Problem Set: Substitutions in a Helical Binder for a PDZ Domain

Target, a PDZ domain-containing protein from Lophotrochozoa: MLKPAKQPPKSPSPTKNKREPRHWNERVHECILSAGPEGLFPMVIKGGAENGQFCYIGEIKQDQMNYHSGKLHHDEILLEIQGQKVSGFTLRDLLEWLKHVSKNSAPVMFKTIKAGE
Starting binder, a 65-residue minibinder: SLRRRFRRRFRRRLRRMRRNPRIFRRFVRQFLRIFGLDEELERIDELSFEEVERLFEENGFFPDQ

Computed backbone of the complex, before any changes:
């Protein structure tokens, strides 16, 4: 909405300190879902720090997910699971953490980001 | 305490990755691309380990409890 006549300020925002949104931070998506009866999420996790990569979501069986809010998608990068930052996890650590938080089919919160929209 | 354990585990793993420069560079490159740090990405081979750690902290990758 900013016009060339107001070239200096690109943001239309007030004079608050939250003026320049961090691009990745605004692309973070939240999803709350429960694991299935066997404590599993029907999705493949790929990557991992041992491969020089963030853990990210591979194939998902969407019709088997127990979503409460939001949705997970293929290729989304995992940033946080149930309050634990998982950036830098190996696949083993990530799966271990998932097994831990999926007990009792309790709702689990995921924060993800799309890489390279 | 549990989060403190994972934070220590992450820092140890990060230092371990430093011993494998190819894996470390690949991880840092992905981080810089994801978070839009284009200037740092162009000079990735000039970043010190301390600079990389600072960038991780500034971008909220392992918040201090």
């Amino acid at each position: 909405m900013l016009k060339p006549a107001k070239q200096p300020p690109k943001s239309p925002s007030p004079t608050k300190n939250k003026r320049e949104p961090r691009h990745w931070n605004e692309r973070v998506h939240e999803c709350i879902l429960s694991a299935g009866p066997e404590g599993l999420f029907p999705m493949v996790i790929k990557g991992g720090a041992e491969n020089g990569q963030f853990c990210y979501i591979g194939e998902i069986k969407q019709d088997q997910m127990n979503y409460h809010s939001g949705k997970l998608h293929h290729d989304e990068i995992l940033l946080e699971i149930q309050g634990q930052k998982v950036s830098g996890f190996t696949l083993r650590d990530l799966l271990e953490w998932l097994k831990h938080v999926s007990k009792n089919s309790a709702p689990v919160m995921f924060k993800t980001i799309k890489a390279g929209e | 305490s549990l989060r403190r354990r994972f934070r220590r585990r992450f820092r140890r793993r990060l230092r371990r990755m430093r011993r494998n420069p190819r894996i470390f560079r690949r991880f840092v490159r992905q981080f810089l691309r994801i978070f839009g740090l284009d200037e740092e990405l162009e000079r990735i081979d000039e970043l010190s380990f301390e600079e990389v750690e600072r960038l991780f902290e500034e971008n909220g990758f392992f918040p201090d409890q």

PDZ domains are best known for gripping the tail ends of partner proteins. In the starting model, helix 1 of the binder lies along target residues F89, D93, E96 and W97, which mix aromatic surface with acidic charge. Helix 2 runs past the target loop N51 to F54 and reaches W24, I77 and I113. The binder's last loop, near F61 and P63, meets target K85 and S87.

Structures and outcomes alike are computed, not measured: each change in binding reflects how a structure prediction model rates that variant's interface. Whether any of these designs really binds is unknown. Each variant is built on the best design so far, called the baseline, and compared with it. The starting binder is the first baseline.

1. I23E and F35Y both fall on helix 2 of the binder. I23 packs on target N51, and F35 packs on target W24 and F54. True or false: together these substitutions make the binder a weaker binder of the target.
Prediction: False; its binding barely shifts, and the baseline stays. E23 only grazes the loop from A49 to G52. Y35 keeps W24, loses F54 and gains a hydrogen bond to target S87. The likely reason is a trade, with new polar contacts offsetting lost nonpolar ones.

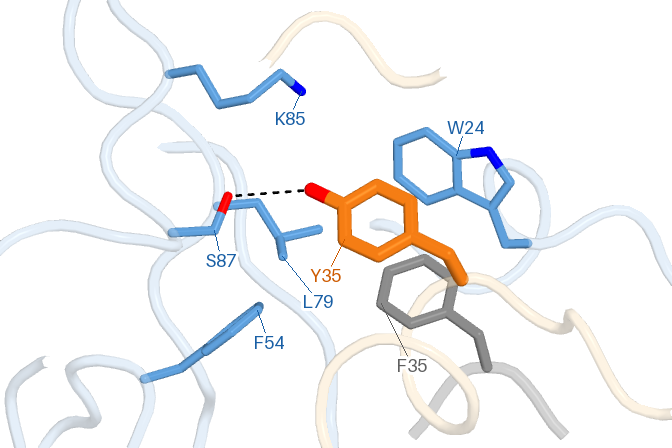
Close-up of F35Y, with the old side chain in gray, the new one in orange and target residues W24, F54, L79, K85 and S87 in blue. In every panel, a dashed line is a polar contact in that particular model; the text follows the consensus of the predictions, so the two can differ.

2. F6L changes helix 1, where F6 packs on target F89 and W97. F31Y changes helix 2, where F31 packs on target F54. Does the pair help or hurt?
Prediction: Neither; the variant rates about level, and the baseline stays. L6 still covers F89 and W97 and also meets D93, while Y31 keeps F54. R13 of the binder loses its hydrogen bond to the backbone of target G88. The small change probably reflects how much nonpolar contact survives.

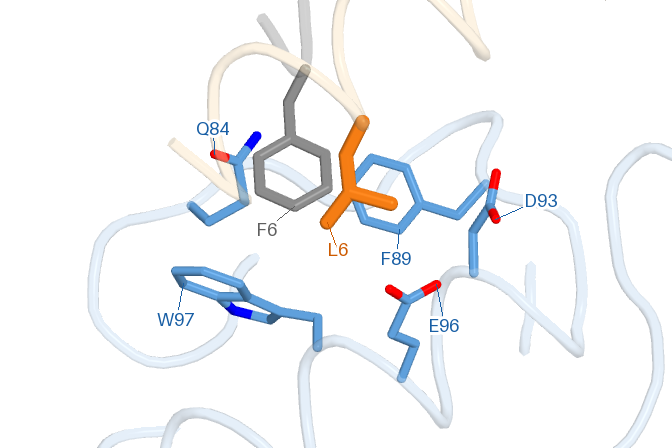
Close-up of F6L near target residues Q84, F89, D93, E96 and W97.

3. F10L sits on helix 1, where F10 packs on target G88. I34R sits on helix 2, where I34 packs on target F54, I77 and I113, and its backbone hydrogen-bonds to target R27. Is the interaction with the target likely to be reinforced by this pair?
Prediction: No, likely undermined, and by a wide margin; the baseline stays. The model no longer settles on a clear placement for the binder, so there are no new contacts to read. I34R is a plausible culprit, since it brings charge among nonpolar target side chains, but F10L is not ruled out.

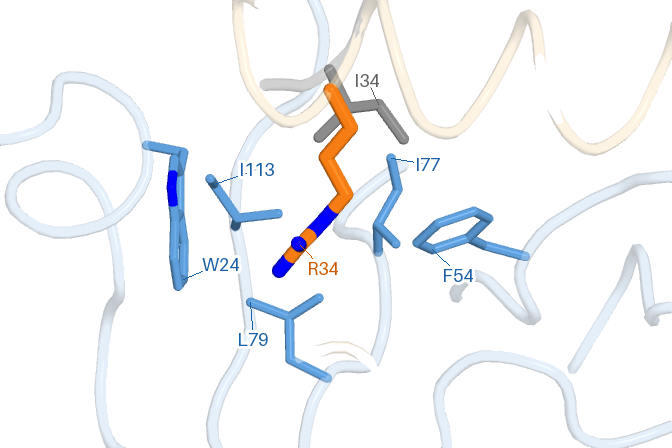
Close-up of I34R, with the variant laid onto the earlier design's pose, near target residues W24, F54, I77, L79 and I113.

4. R13L and M17F are both on helix 1. R13 forms a salt bridge with target D93, hydrogen-bonds to the backbone of G88 and packs on T90; M17 packs on target A49. With this pair, is binding to the target tightened or loosened?
Prediction: Tightened, by the look of it, and this variant becomes the baseline. L13 gives up the polar contacts and packs on A49 and G88. F17 touches A49 only lightly. Elsewhere, binder F27 gains A49 and F61 gains G88. A nonpolar side chain may simply suit A49 and G88 better than a charged one, though the two substitutions are not separated.

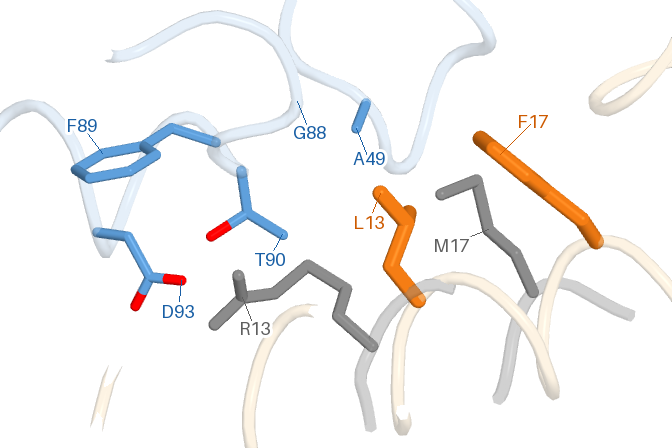
Close-up of R13L and M17F near target residues A49, G88, F89, T90 and D93.

5. F35Y returns on helix 2, where F35 packs on target W24 and F54. It is joined by F62H in the last loop, where F62 has no steady contact with the target. True or false: this pair makes the binder a weaker binder of the target.
Prediction: True, it becomes weaker, and the baseline stays. Y35 keeps W24 and F54 and adds a hydrogen bond to target S87, while H62 still makes no steady contact. The local contacts therefore do not explain the loss. One clue lies on helix 1, where R9 loses its salt bridge with target E96 and so some charge pairing.

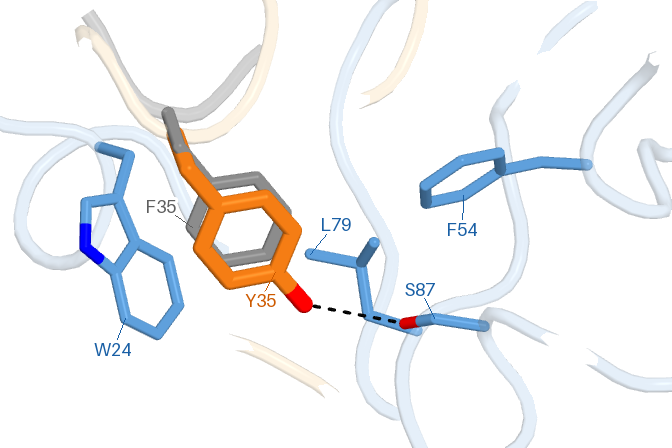
Close-up of F35Y near target residues W24, F54, L79 and S87.

6. G60N and F61L are neighbors in the last loop. G60 lightly touches target K85; F61 packs on target F54, S87 and G88. Does the pair help or hurt?
Prediction: Neither; binding stays about level, and so does the baseline. N60 packs on K85 and its backbone hydrogen-bonds there. L61 keeps F54 and S87 but drops G88. Contact gained at one position may offset contact lost at the other.

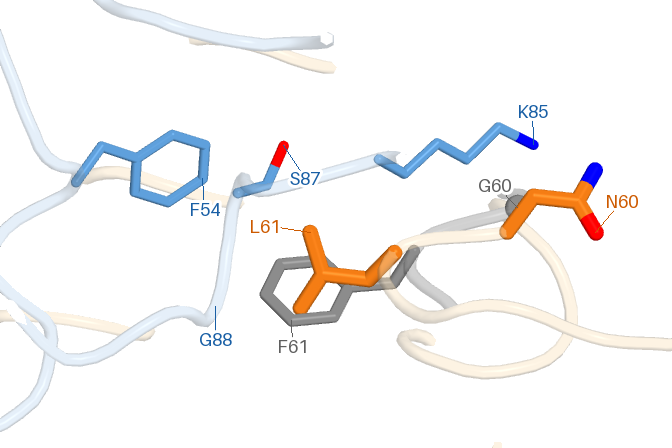
Close-up of F61L and G60N near target residues F54, K85, S87 and G88.

7. F6L is on helix 1, where F6 packs on target F89 and W97. F35L is on helix 2, where F35 packs on target W24 and F54. Is the interaction with the target likely to be reinforced by this pair?
Prediction: No, likely undermined, and severely; the baseline stays. No clear placement of the binder emerges. Both substitutions remove an aromatic ring that faces aromatic target residues, which is a reasonable suspicion for the loss. F6L was tolerated beside F31Y, so F35L draws more of that suspicion, without proof.

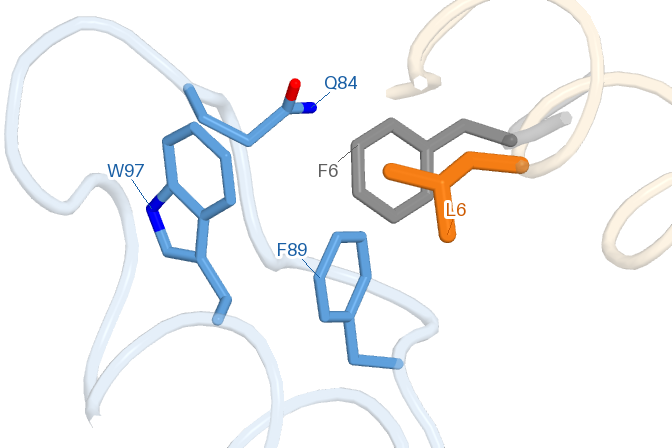
Close-up of F6L, with the variant laid onto the earlier design's pose, near target residues Q84, F89 and W97.

8. L13D is on helix 1, where L13 packs on target A49 and G88. I23M is at the start of helix 2, where I23 packs on target E50, N51 and G52. With this pair, is binding to the target tightened or loosened?
Prediction: Loosened, by the look of it, and heavily; the baseline stays. The binder shifts on the target. D13 ends up close to target D93, while M23 keeps N51 and G52. Repulsion between two acids is the likeliest reason, although I23M came along too.

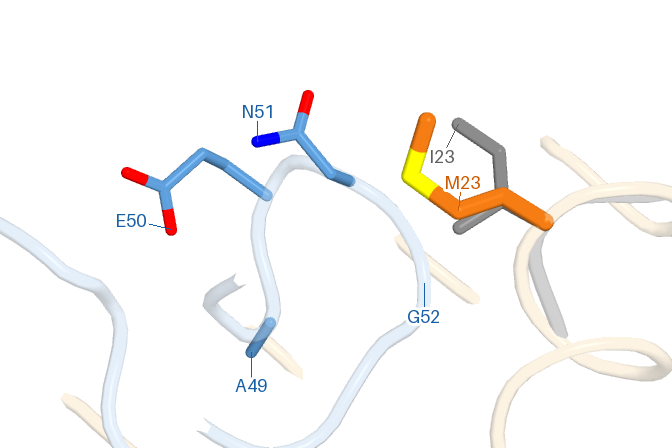
Close-up of I23M, with the old binder laid onto the new pose, near target residues A49, E50, N51 and G52.

9. D38Y is on helix 3 and N59M on helix 4. Neither D38 nor N59 has a steady contact with the target. True or false: this pair makes the binder a weaker binder of the target.
Prediction: False, it becomes a stronger binder, and this variant is the new baseline. M59 now packs on target W24, while Y38 still has no steady contact. On helix 1, R3 gains hydrogen bonds to the backbone of target Q82 and G83 and packs on Q84. F61 leaves S87 and G88. Added nonpolar contact at W24 is the likely benefit; what Y38 contributes is unclear.

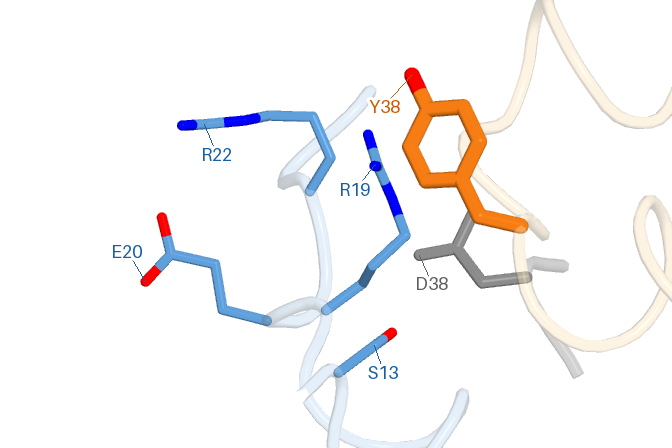
Close-up of D38Y near target residues S13, R19, E20 and R22.

10. R9Q is on helix 1, where R9 forms salt bridges with target D93 and E96. I23L is on helix 2, where I23 lightly touches target A49 to G52. Does the pair help or hurt?
Prediction: Hurts, and badly; the baseline stays. Q9 packs on D93 but has no charge to pair with either acid, which probably accounts for some of the loss. L23 packs on N51. Binder R3 loses G83 and Q84, and F61 trades W24 for F54 and S87.

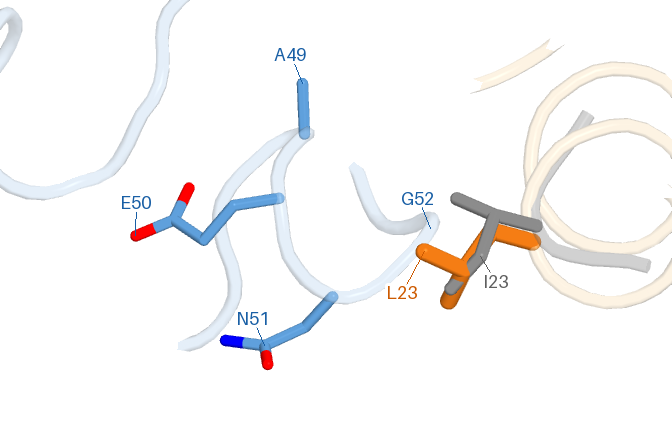
Close-up of I23L near target residues A49, E50, N51 and G52.

11. Y38D is on helix 3, where Y38 has no steady target contact. P63E is in the last loop, where P63 packs on target F89. Is the interaction with the target likely to be reinforced by this pair?
Prediction: No, likely undermined, and strongly; the baseline stays. D38 comes lightly near target R22 and E63 lightly near target K85, yet these opposite charges do not rescue the variant. F61 loses W24, and R3 loses G83 and Q84. Giving up nonpolar contact with F89 is one likely cost, but the two substitutions cannot be told apart.

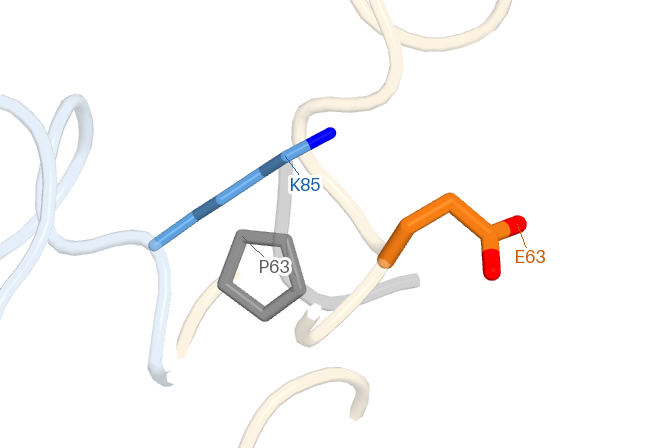
Close-up of P63E, with the old binder laid onto the new pose, near target residue K85.

12. F17Q is on helix 1, where F17 lightly touches target A49. E42D is on helix 3, where E42 has no steady target contact. With this pair, is binding to the target tightened or loosened?
Prediction: Loosened, by the look of it, and by a lot; the baseline stays. Q17 gains a hydrogen bond to the backbone of A49, and D42 still touches nothing steadily. R3 loses its hydrogen bonds to Q82 and G83, and L13 loses G88. The contacts at these two positions do not explain so large a drop.

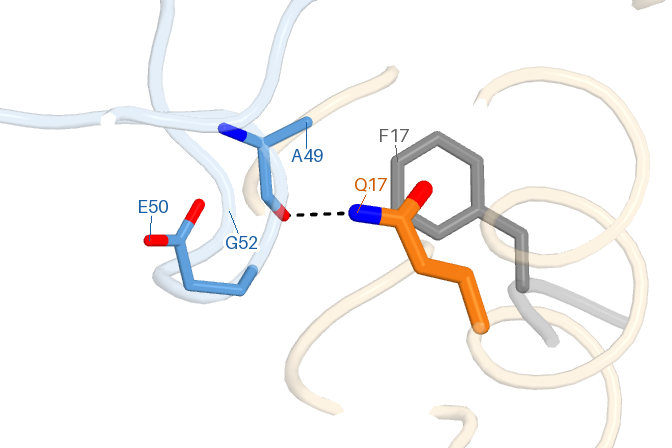
Close-up of F17Q near target residues A49, E50 and G52.

13. F6M is on helix 1, where F6 packs on target Q84, F89, D93 and W97. F35L is on helix 2, where F35 packs on target W24 and F54. True or false: this pair makes the binder a weaker binder of the target.
Prediction: True, it becomes much weaker, and the baseline stays. The model again finds no settled placement. As before, two aromatic rings are lost at once, which likely matters opposite F89, W97 and W24, but the shares cannot be divided.

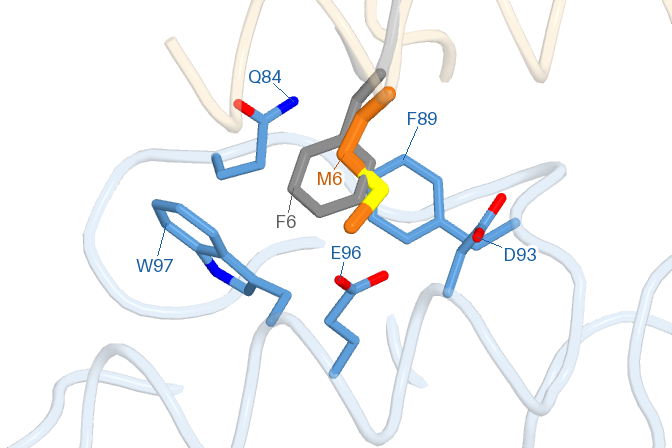
Close-up of F6M near target residues Q84, F89, D93, E96 and W97.

14. R33L is on helix 2, where R33 lightly touches target R27. F61L is in the last loop, where F61 packs on target W24 and L79 and its backbone hydrogen-bonds to S87. Does the pair help or hurt?
Prediction: Hurts, and badly; the baseline stays. L33 has no steady contact, and L61 packs only on S87. Binder E40 gains a salt bridge with target R19, which is not enough. F61L passed without harm beside G60N, but F61 did not then touch W24 or L79; losing that nonpolar contact is the likely difference.

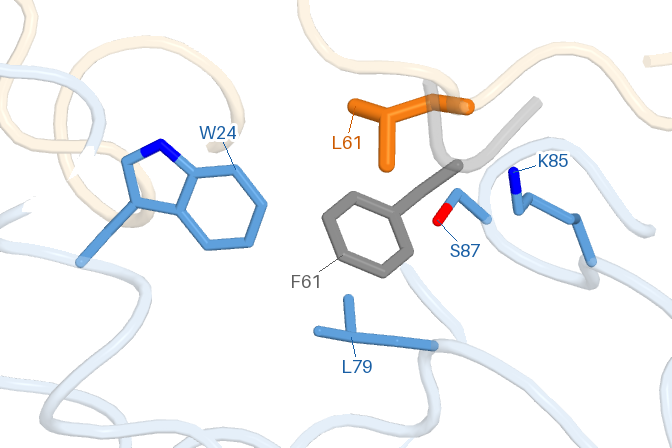
Close-up of F61L near target residues W24, L79, K85 and S87.

15. F6L and L13F are both on helix 1. F6 packs on target Q84, F89, D93 and W97; L13 packs on target A49 and G88. Is the interaction with the target likely to be reinforced by this pair?
Prediction: No, likely undermined, and by a wide margin; the baseline stays. The smaller L6 keeps only F89 and W97. The larger F13 keeps A49 but not G88. R3 loses all its contacts with Q82, G83 and Q84. A poorer fit in size at one or both positions is the likely reason.

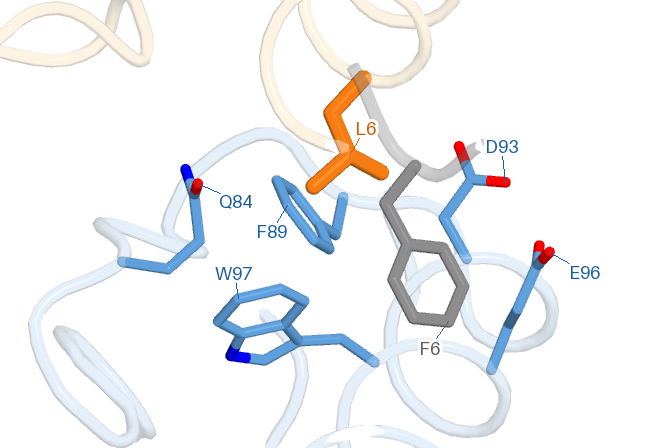
Close-up of F6L near target residues Q84, F89, D93, E96 and W97.

16. R16W is on helix 1, where R16 lightly touches target E50. D64F is near the end of the last loop, where D64 has no steady target contact. With this pair, is binding to the target tightened or loosened?
Prediction: Tightened, by the look of it, and this variant becomes the baseline. W16 packs firmly on E50, while F64 still has no steady contact. The broad tryptophan side chain probably offers more surface here, though a share for F64 cannot be excluded.

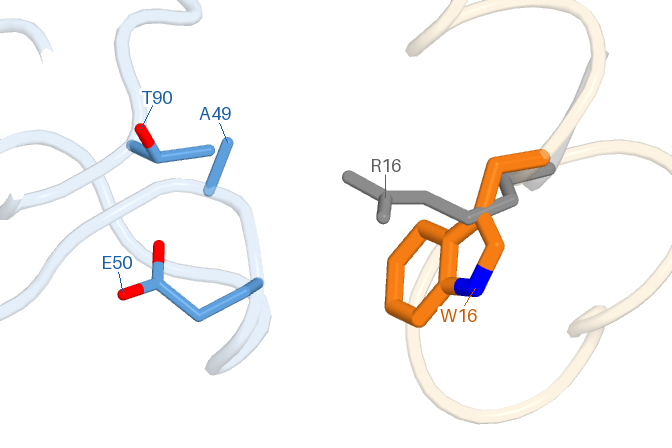
Close-up of R16W near target residues A49, E50 and T90.

17. F6W is on helix 1, where F6 packs on target F89, D93 and W97. F62E is in the last loop, where F62 now packs on target F54, S87 and G88. True or false: this pair makes the binder a weaker binder of the target.
Prediction: True, it becomes far weaker, and the baseline stays. W6 keeps F89 and W97 and gains a hydrogen bond to Q84, but E62 has no steady contact. The binder shifts, and F61 loses W24, L79 and a backbone hydrogen bond with S87. Replacing a nonpolar ring with a charge at 62 is a likely cause, with F6W not cleared.

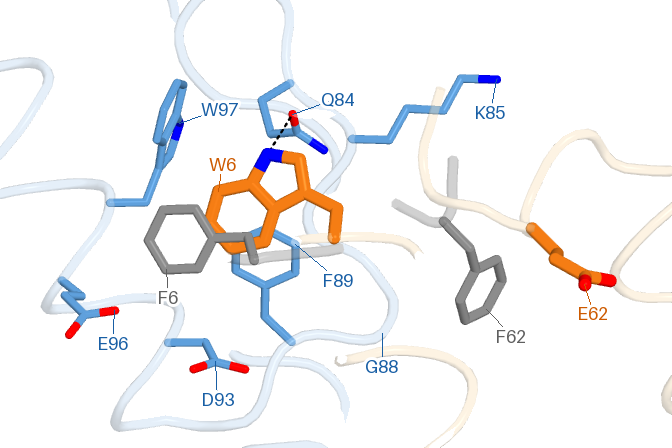
Close-up of F6W and F62E near target residues Q84, K85, G88, F89, D93, E96 and W97.

18. W16F is on helix 1, where W16 packs on target E50. E51T is on helix 4, where E51 has no steady target contact. Does the pair help or hurt?
Prediction: Hurts, plainly though not drastically; the baseline stays. F16 still packs on E50, and T51 touches nothing steadily. L13 loses G88, and F61 loses a backbone hydrogen bond with S87. The smaller ring at 16 may cover less surface, but E51T is not excluded.

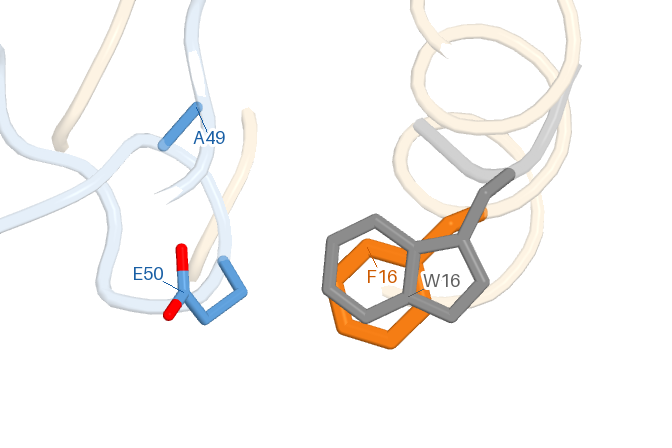
Close-up of W16F near target residues A49 and E50.

19. F6L is on helix 1, where F6 packs on target F89, D93 and W97. M59F is on helix 4, where M59 packs on target W24. Is the interaction with the target likely to be reinforced by this pair?
Prediction: No, likely undermined, and severely; the baseline stays. L6 holds only F89, while F59 still packs on W24. The clearest visible cost is the smaller side chain's lost contact with W97, though M59F may share the blame.

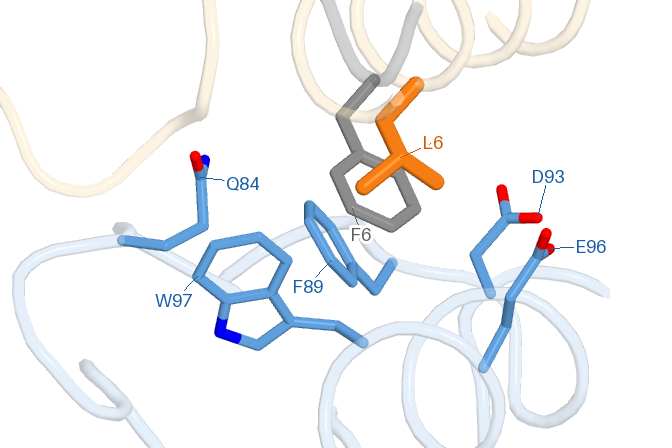
Close-up of F6L near target residues Q84, F89, D93, E96 and W97.

The best design overall is therefore the variant from problem 16, predicted to bind far better than the starting binder. It carries R13L, M17F, D38Y, N59M, R16W and D64F.

Final binder: SLRRRFRRRFRRLLRWFRRNPRIFRRFVRQFLRIFGLYEELERIDELSFEEVERLFEEMGFFPFQ

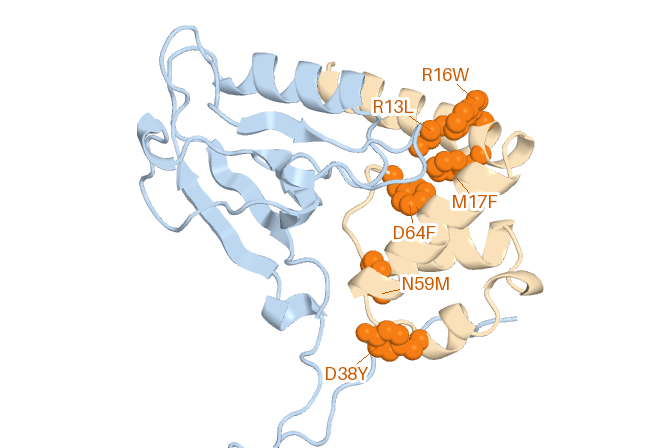
The whole final complex, with the target in pale blue, the binder in pale orange and the side chains that differ from the start as orange spheres.

What does this target want from a binder? On helix 1, the predictions favor phenylalanine at 6, against target F89 and W97. Leucine there was harmless once, but leucine, methionine and tryptophan all appear in heavily losing pairs. They favor arginine at 9, facing the acids D93 and E96, and leucine at 13, against A49 and G88; aspartate and phenylalanine at 13 both came with large losses. Tryptophan is favored at 16, over E50, and phenylalanine at 17, for reasons the contacts leave open.

On helix 2, position 34 appears to need a nonpolar side chain among F54, I77 and I113. Position 35 seems to want an aromatic one against W24: tyrosine was neutral once and worse once, while leucine appeared only in failing pairs that also changed position 6. Methionine at 59 adds contact with W24. In the last loop, F61, F62 and P63 supply nonpolar contact with W24, L79, F54 and F89.

The predictions advise against an acid near D93, a charge among the nonpolar residues around F54, and glutamate at 62 or 63. Because substitutions came in pairs, each of these lessons is a lead rather than a proof.